# Substitutions in a minibinder against a Bradyrhizobium putative transcriptional regulator

The binder covered a largely helical surface of a putative transcriptional regulatory protein from Bradyrhizobium, where aromatic and aliphatic side chains were interspersed with charged ones. Its first two helices supplied most of the contacts. All structures and outcomes reported here were computed, and remain unverified by experiment.

Target sequence: MIEGELRRRFREEFDFTMPRFDVLAQLDREPSGLVLGELPKRLMVSAGNLTPIVDRLVADGYITRTASNLDRRVQIVCMTVEGRKTFRRMAKSHGAWLAELLADFPADRFDGLIGELDDLKGAVRDALQKP

Starting binder sequence: SGDAEERRRLFVRALAVYVAAESLELDIMSARARGNPELEDAAREEAGVFRAHLYMLLVYAEDEGYDRSRVNEFLARGSEIYREVLERIERARR

A model of the two together, with the target as the first chain:
């Protein structure tokens, strides 16, 4: 529910999908860029699912894909200046939306709710492990 | 001021609720996948999206001066949840 609303707002405000954002998030952590072949491991997705995402980000000007000087078979992906600016704007809006979505929930009930959710998760986890 | 501090407390608590609720949903999704490739891909994608949201919240917290130590605590917890989901999918394929 929270996740679905955040994705909806994200698409509406930025015309962007969460998988594309996840690629930018990995590149934000690596200012010098990443070997393209390492992205599937970092994202825990297949290489086939990743290719259209990377192609779209290149086409939109948010990342570059260039051959390594050390080995022309190796491609390096790196976030552009525009990609980083867009990523930071998206992150700022995302945090503000999370706070807004829960702003009307009574502040003194959060700790109780968190405890109940943790207990429920334990019960569900136990049930899922039973034969 | 009191308003700014109250908003920061609400953000950290909202984050905790989000992490707890999404963790439960990911447990159920990964358990339901049970070797079904399409459902496994969906569970992996949702786990990755969850991780991306947590990283975004770290960036936001840095930019807004929120209590970073508590946000980092929940991000570490989210990383554990992400790993548990992937391990559950692998265990179900066996």

Each variant was built from and compared with the reference, the best design up to that point. Substitutions always refer to the binder.

## 1. Ser23Leu and Arg51Leu

With Ser23Leu and Arg51Leu, predicted affinity was lowered relative to the reference. In helix 1, Ser23 had hydrogen-bonded to target Lys121. In helix 2, Arg51 had formed a salt bridge with target Asp22 and a hydrogen bond to the target's Arg42 backbone. Leucine can make none of these bonds, which may explain why the variant could not be placed reliably.

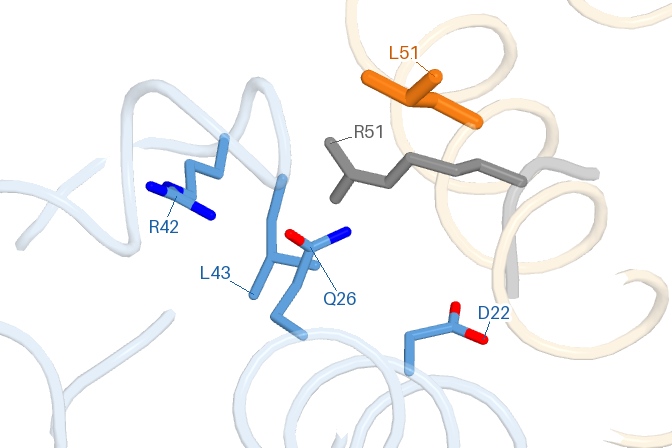
Arg51Leu near target Asp22, Gln26, Arg42 and Leu43, with the old side chain gray, the new one orange and target residues blue. Here and below, any dashes link polar atoms that lie close in one sampled model; the text follows the consensus of the predictions, so the two can differ.

## 2. Ser23Asp and Asp27Asn

The Ser23Asp and Asp27Asn substitutions boosted predicted affinity. Along helix 1, the salt bridge to target Lys121 passed from position 27 to Asp23, while Asn27 only grazed that lysine. Position 23 may be the better site for the negative charge, although neither change was tested alone. This variant became the reference.

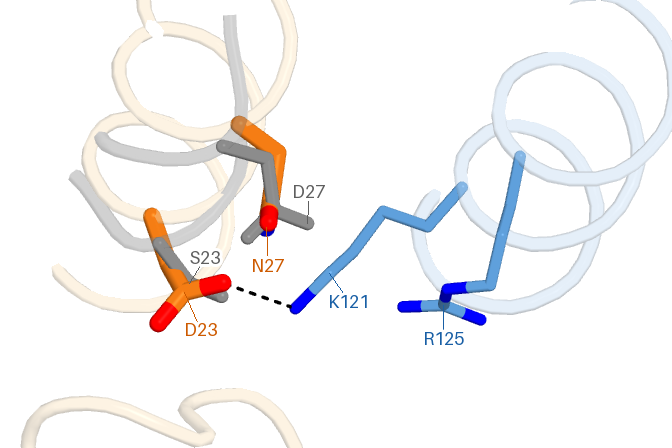
Ser23Asp and Asp27Asn with target Lys121 and Arg125.

## 3. Arg13Ala, Met56Phe and Arg88His

Predicted affinity after Arg13Ala, Met56Phe and Arg88His stood far below that of the reference. Arg13 (helix 1) had rested against target Phe110, and Arg88 (helix 3) against target Met44. Met56 (helix 2) had nestled among target Phe10, Met18, Phe21 and His94, where a rigid ring may fit less easily than flexible methionine. No dependable complex emerged, and the three effects could not be separated.

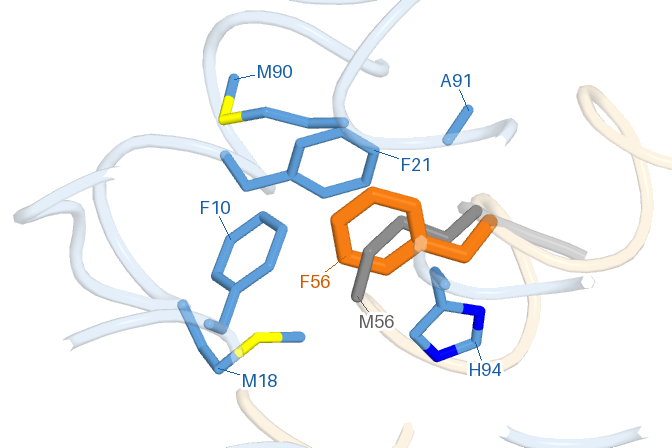
Met56Phe among target Phe10, Met18, Phe21, Met90, Ala91 and His94.

## 4. Phe11Met and Arg88Tyr

The modelled grip of the Phe11Met and Arg88Tyr variant loosened sharply. Phe11 in helix 1 had covered target Leu98 and Ala99, and Arg88 had touched target Met44. The variant's position on the target was uncertain. Losing the broad aromatic face at position 11 was a plausible cause, but the change at 88 could also have contributed.

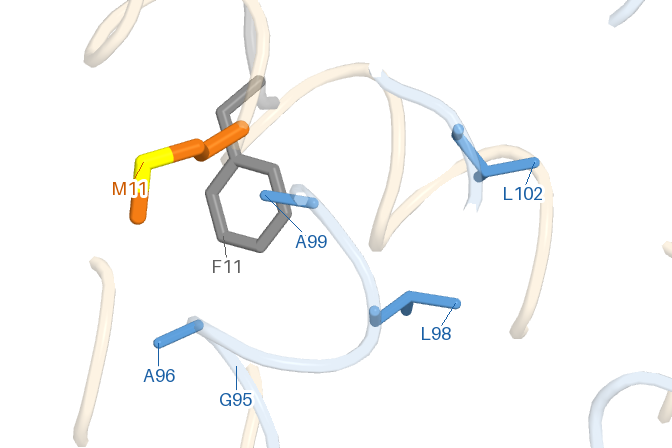
Phe11Met beside target Gly95, Ala96, Leu98, Ala99 and Leu102.

## 5. Tyr18Asn and Ala92Pro

Against the reference, Tyr18Asn with Ala92Pro was predicted to bind more weakly. Tyr18 in helix 1 had spanned target Ile2, Leu98 and Leu102, whereas the smaller, polar asparagine only brushed target Ile2 and Glu3. Pro92 lost alanine's marginal contacts and may have disturbed helix 3. Reduced hydrophobic burial at position 18 seemed the more direct explanation.

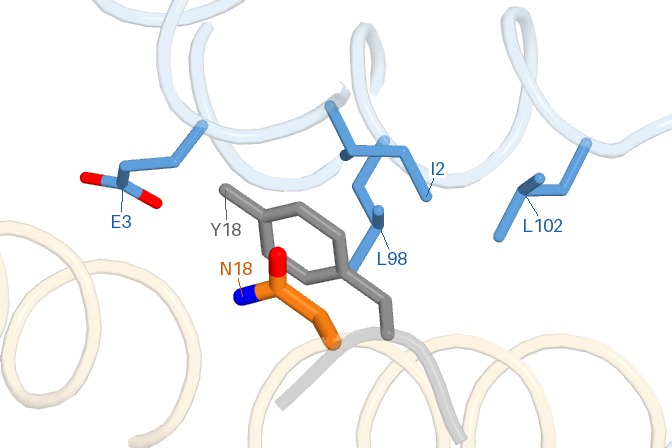
Tyr18Asn with target Ile2, Glu3, Leu98 and Leu102.

## 6. Val49Phe and Tyr60Ile

With Val49Phe and Tyr60Ile, both in helix 2, predicted affinity was greatly lowered. Val49 had met target Glu3, and Tyr60 had lain across target Lys92 and Gly95. No reliable binding arrangement was found. Phenylalanine may have crowded the first site, while branched isoleucine may have been a poor replacement for the flat ring at the second.

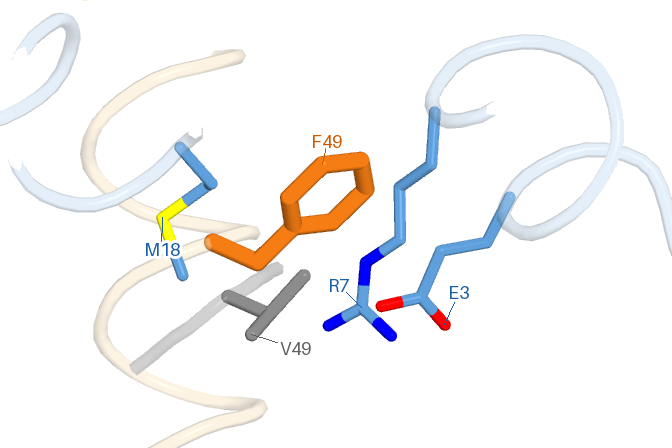
Val49Phe near target Glu3, Arg7 and Met18.

## 7. Tyr55Arg and Tyr60Arg

The Tyr55Arg and Tyr60Arg substitutions severely compromised predicted affinity. These helix 2 rings had contacted target Ala25 and the target's Lys92–Gly95 patch, respectively. The variant could not be docked with confidence. Flexible, charged side chains probably covered these surfaces poorly, and Arg60 may have been repelled by target Lys92.

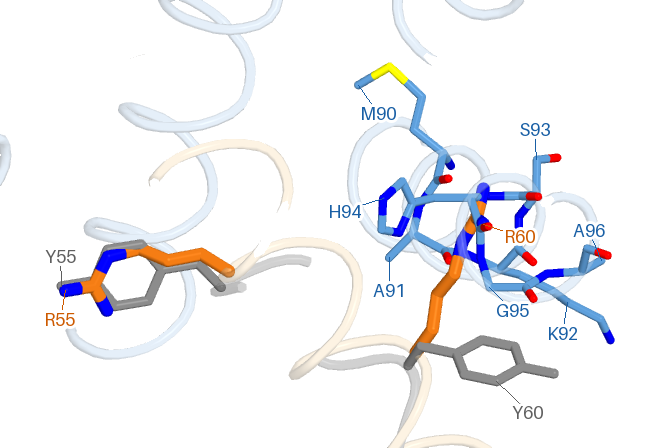
Tyr55Arg and Tyr60Arg, overlaid on the earlier design's pose, with target Met90 through Ala96.

## 8. Glu62Phe

Predicted affinity after Glu62Phe stood far below that of the reference. Glu62 in helix 2 had made no persistent target contact, yet replacing it left the binding arrangement unresolved. The contacts did not explain this result.

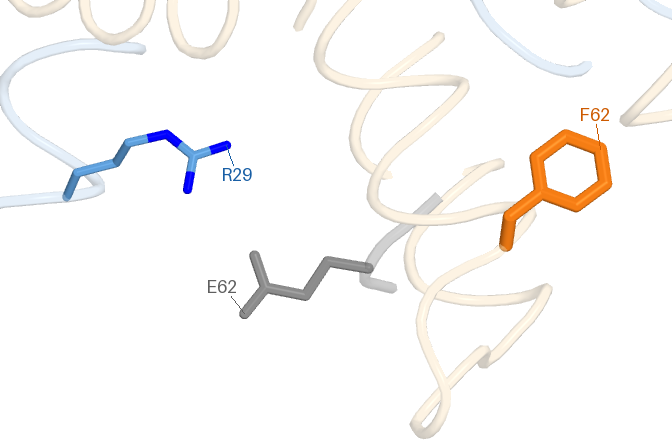
Glu62Phe, overlaid on the earlier design's pose, with target Arg29.

## 9. Arg51His and Tyr60Arg

The modelled grip of the Arg51His and Tyr60Arg variant loosened greatly. In the reference, Arg51 had leaned on target Met44, and histidine offered less reach. Arg60 again replaced the ring over target Lys92 and Gly95. No trustworthy complex was obtained, and suspicion fell on position 60, although it had not yet been changed alone.

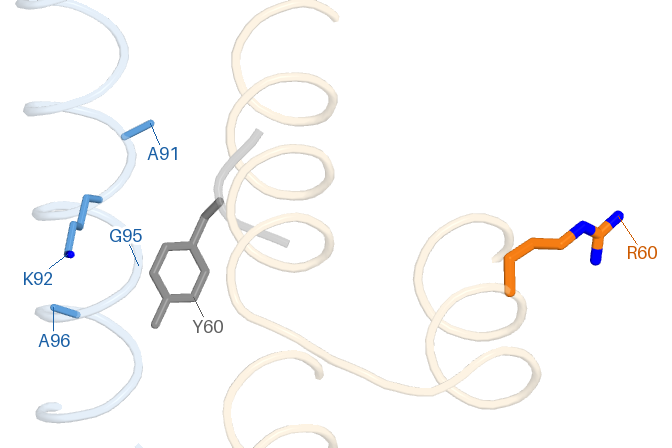
Tyr60Arg, overlaid on the earlier design's pose, with target Ala91, Lys92, Gly95 and Ala96.

## 10. Tyr60Leu

Against the reference, Tyr60Leu was predicted to bind much more weakly. This single change was enough to leave the binder without a reliable placement, so hydrophobicity alone did not appear sufficient. Glycine leaves a helix backbone exposed, and a flat ring could probably cover target Gly95 and neighbouring Lys92 better than leucine, isoleucine or arginine.

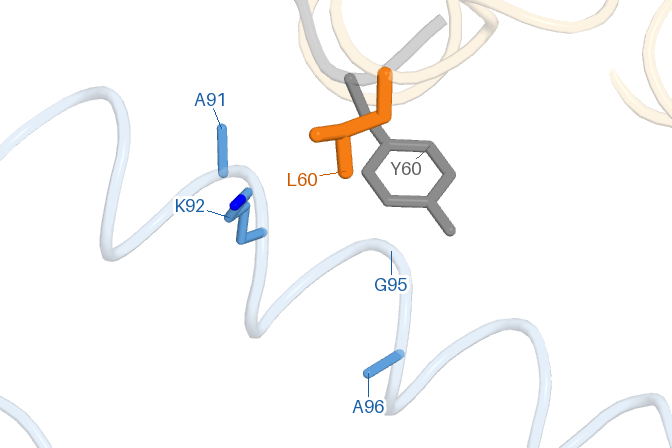
Tyr60Leu beside target Ala91, Lys92, Gly95 and Ala96.

## 11. Ala14Gln

With Ala14Gln, predicted affinity was raised. Ala14 in helix 1 had touched target Leu102 and Phe105, whereas glutamine reached target Leu98, Leu102 and Phe110. Although its tip is polar, its methylene groups probably filled space that alanine had left open. Nearby, binder Tyr18 gained a hydrogen bond to target Glu3. This variant became the reference.

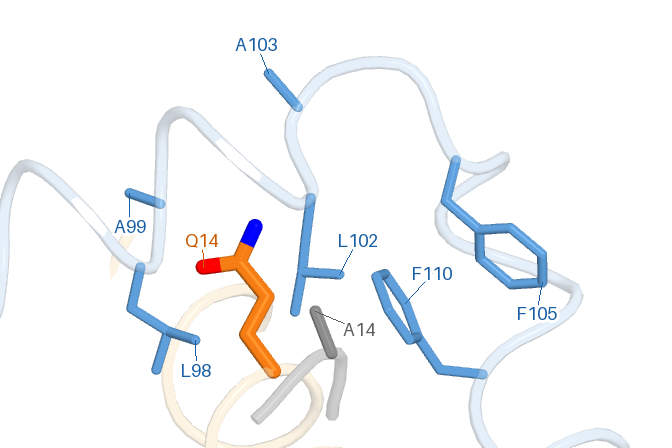
Ala14Gln among target Leu98, Ala99, Leu102, Ala103, Phe105 and Phe110.

## 12. Leu15Gln and Glu46Ala

The Leu15Gln and Glu46Ala substitutions strongly compromised predicted affinity. Gln15 in helix 1 engaged target Leu98 more fully than leucine had, but binder Phe11 lost its contact with that residue. In helix 2, Ala46 gave up the glutamate's salt bridge to target Arg7. The missing charge pair was a likely cause, though it was not isolated.

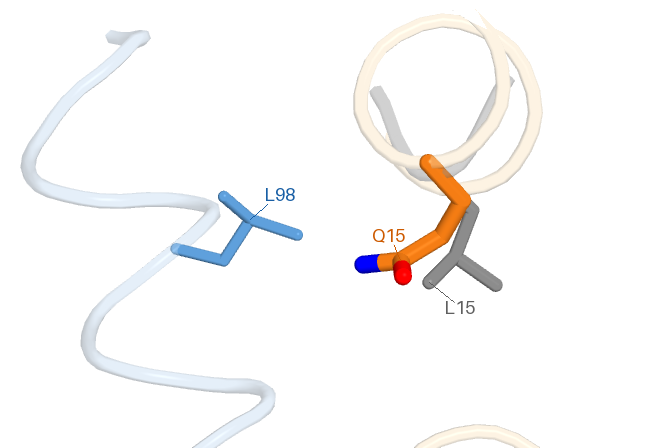
Leu15Gln next to target Leu98.

## 13. Val17Leu and Asn27Asp

Predicted affinity after Val17Leu and Asn27Asp stood above that of the reference. Leu17 in helix 1 kept valine's contacts with target Phe110, Leu113 and Ile114 and extended to target Leu102. The restored Asp27 formed a salt bridge with target Arg125. Fuller hydrophobic packing and the added charge pair could both have helped. This variant became the reference.

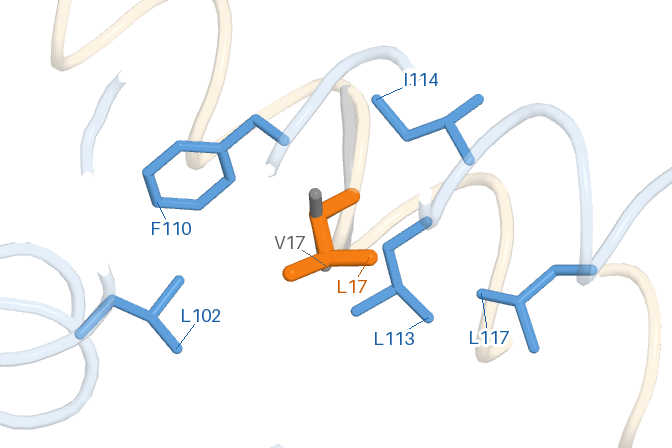
Val17Leu among target Leu102, Phe110, Leu113, Ile114 and Leu117.

## 14. Ala16His, Glu64Asn and Leu75Ser

The modelled grip of the Ala16His, Glu64Asn and Leu75Ser variant neither tightened nor loosened appreciably. His16 in helix 1 settled against target Ile114, which alanine had only skimmed. Positions 64 (helix 2) and 75 (helix 3) had no lasting target contact before or after. The added contact brought no evident net benefit, and the reference was retained.

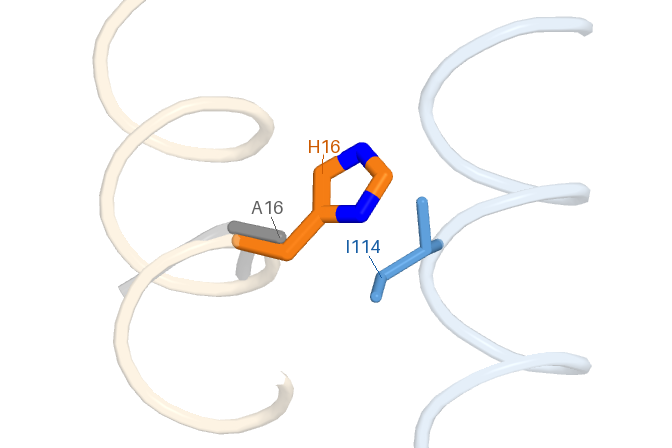
Ala16His next to target Ile114.

## 15. Ala21Leu, Val49Ala and His53Ser

Against the reference, the combination of Ala21Leu, Val49Ala and His53Ser was predicted to bind more strongly. Leu21 in helix 1 made firm contact with target Leu117, which alanine had scarcely reached. In helix 2, Ala49 stayed against target Glu3 and Arg7, and Ser53 kept histidine's hydrogen bonds to target Glu3 and His94 with less bulk.

Binder Ala52 and Tyr55 gained contacts with target Met18 and Phe21, respectively, suggesting that the smaller side chains let helix 2 sit closer. No substitution could be credited individually, and all three were carried into the new reference.

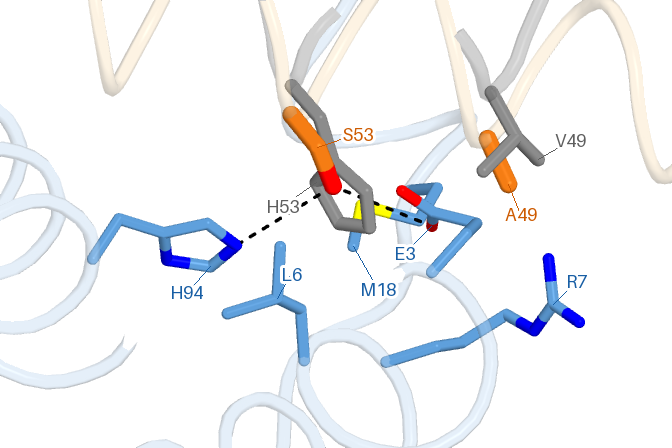
His53Ser and Val49Ala with target Glu3, Leu6, Arg7, Met18 and His94.

## 16. Ala49Asn, Tyr60Leu and Arg68Glu

With Ala49Asn, Tyr60Leu and Arg68Glu, predicted affinity was greatly lowered. Asn49 exchanged target Arg7 for target Met18, and position 68 in helix 3 remained out of steady contact. Leu60 still touched target Lys92 but no longer covered Gly95. Given variant 10, loss of the ring probably accounted for much of the decline.

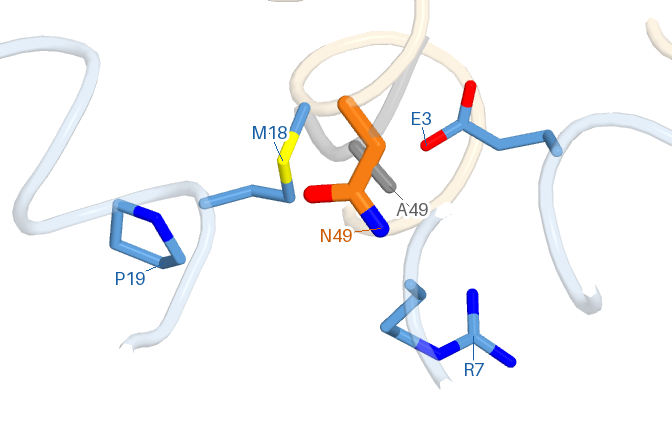
Ala49Asn near target Glu3, Arg7, Met18 and Pro19.

## 17. Arg13Val

The Arg13Val substitution severely compromised predicted affinity. Valine preserved the helix 1 contact with target Phe110 but could not form arginine's salt bridge to target Asp111. Farther away, binder Tyr55 lost its hydrogen bond to target Asp28. The charge pair may therefore have helped to position the whole binder. The reference was retained.

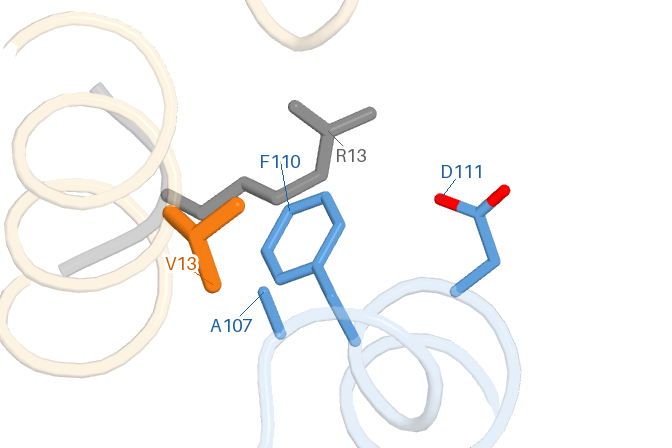
Arg13Val with target Ala107, Phe110 and Asp111.

## The resulting design

Variant 15 was the best design overall, with a confidently modelled interface and much stronger predicted binding than the starting design. It carried Ala14Gln, Val17Leu, Ala21Leu, Ser23Asp, Val49Ala and His53Ser, while position 27 had returned to aspartate.

Final binder sequence: SGDAEERRRLFVRQLALYVALEDLELDIMSARARGNPELEDAAREEAGAFRASLYMLLVYAEDEGYDRSRVNEFLARGSEIYREVLERIERARR

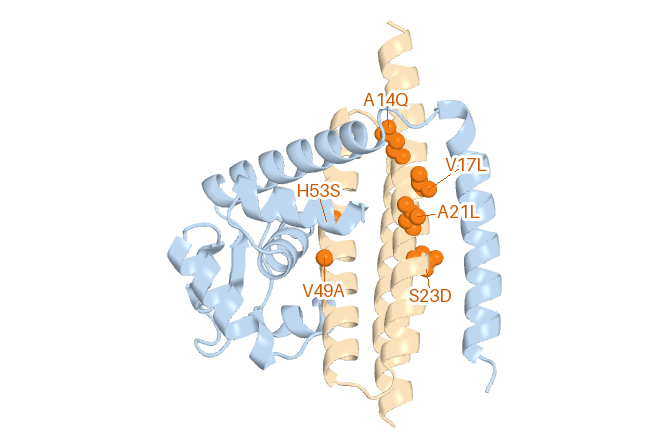
The final complex, with the target pale blue, the binder pale orange and side chains that differ from the start as orange spheres.

## What the predictions favored

Along helix 1, the predictions favored filling the hydrophobic surface formed by target Leu98, Leu102, Phe110, Leu113, Ile114 and Leu117. The best design did so with aromatic rings at binder positions 11 and 18, glutamine at 14 and leucines at 17 and 21.

Along helix 2, they favored small side chains at 49 and 53, with 53 still able to hydrogen-bond to target Glu3 and His94. They also favored keeping Tyr55 against target Phe21 and Asp28, flexible Met56 in its hydrophobic pocket, and Tyr60 over target Lys92 and Gly95.

Around these contacts, the favored design matched the target's charges: binder Arg13 with target Asp111, Asp23 with Lys121, Asp27 with Arg125, Glu46 with Arg7, and Arg51 with Asp22.

The clearest changes to avoid, each tested alone, were leucine in place of Tyr60, valine in place of Arg13 and, for reasons the contacts did not reveal, phenylalanine in place of Glu62. With less certainty, since they came in combination, the predictions also disfavored removing the rings at 11, 18 or 55, adding bulk at 49 or 56, and neutralizing 46 or 51.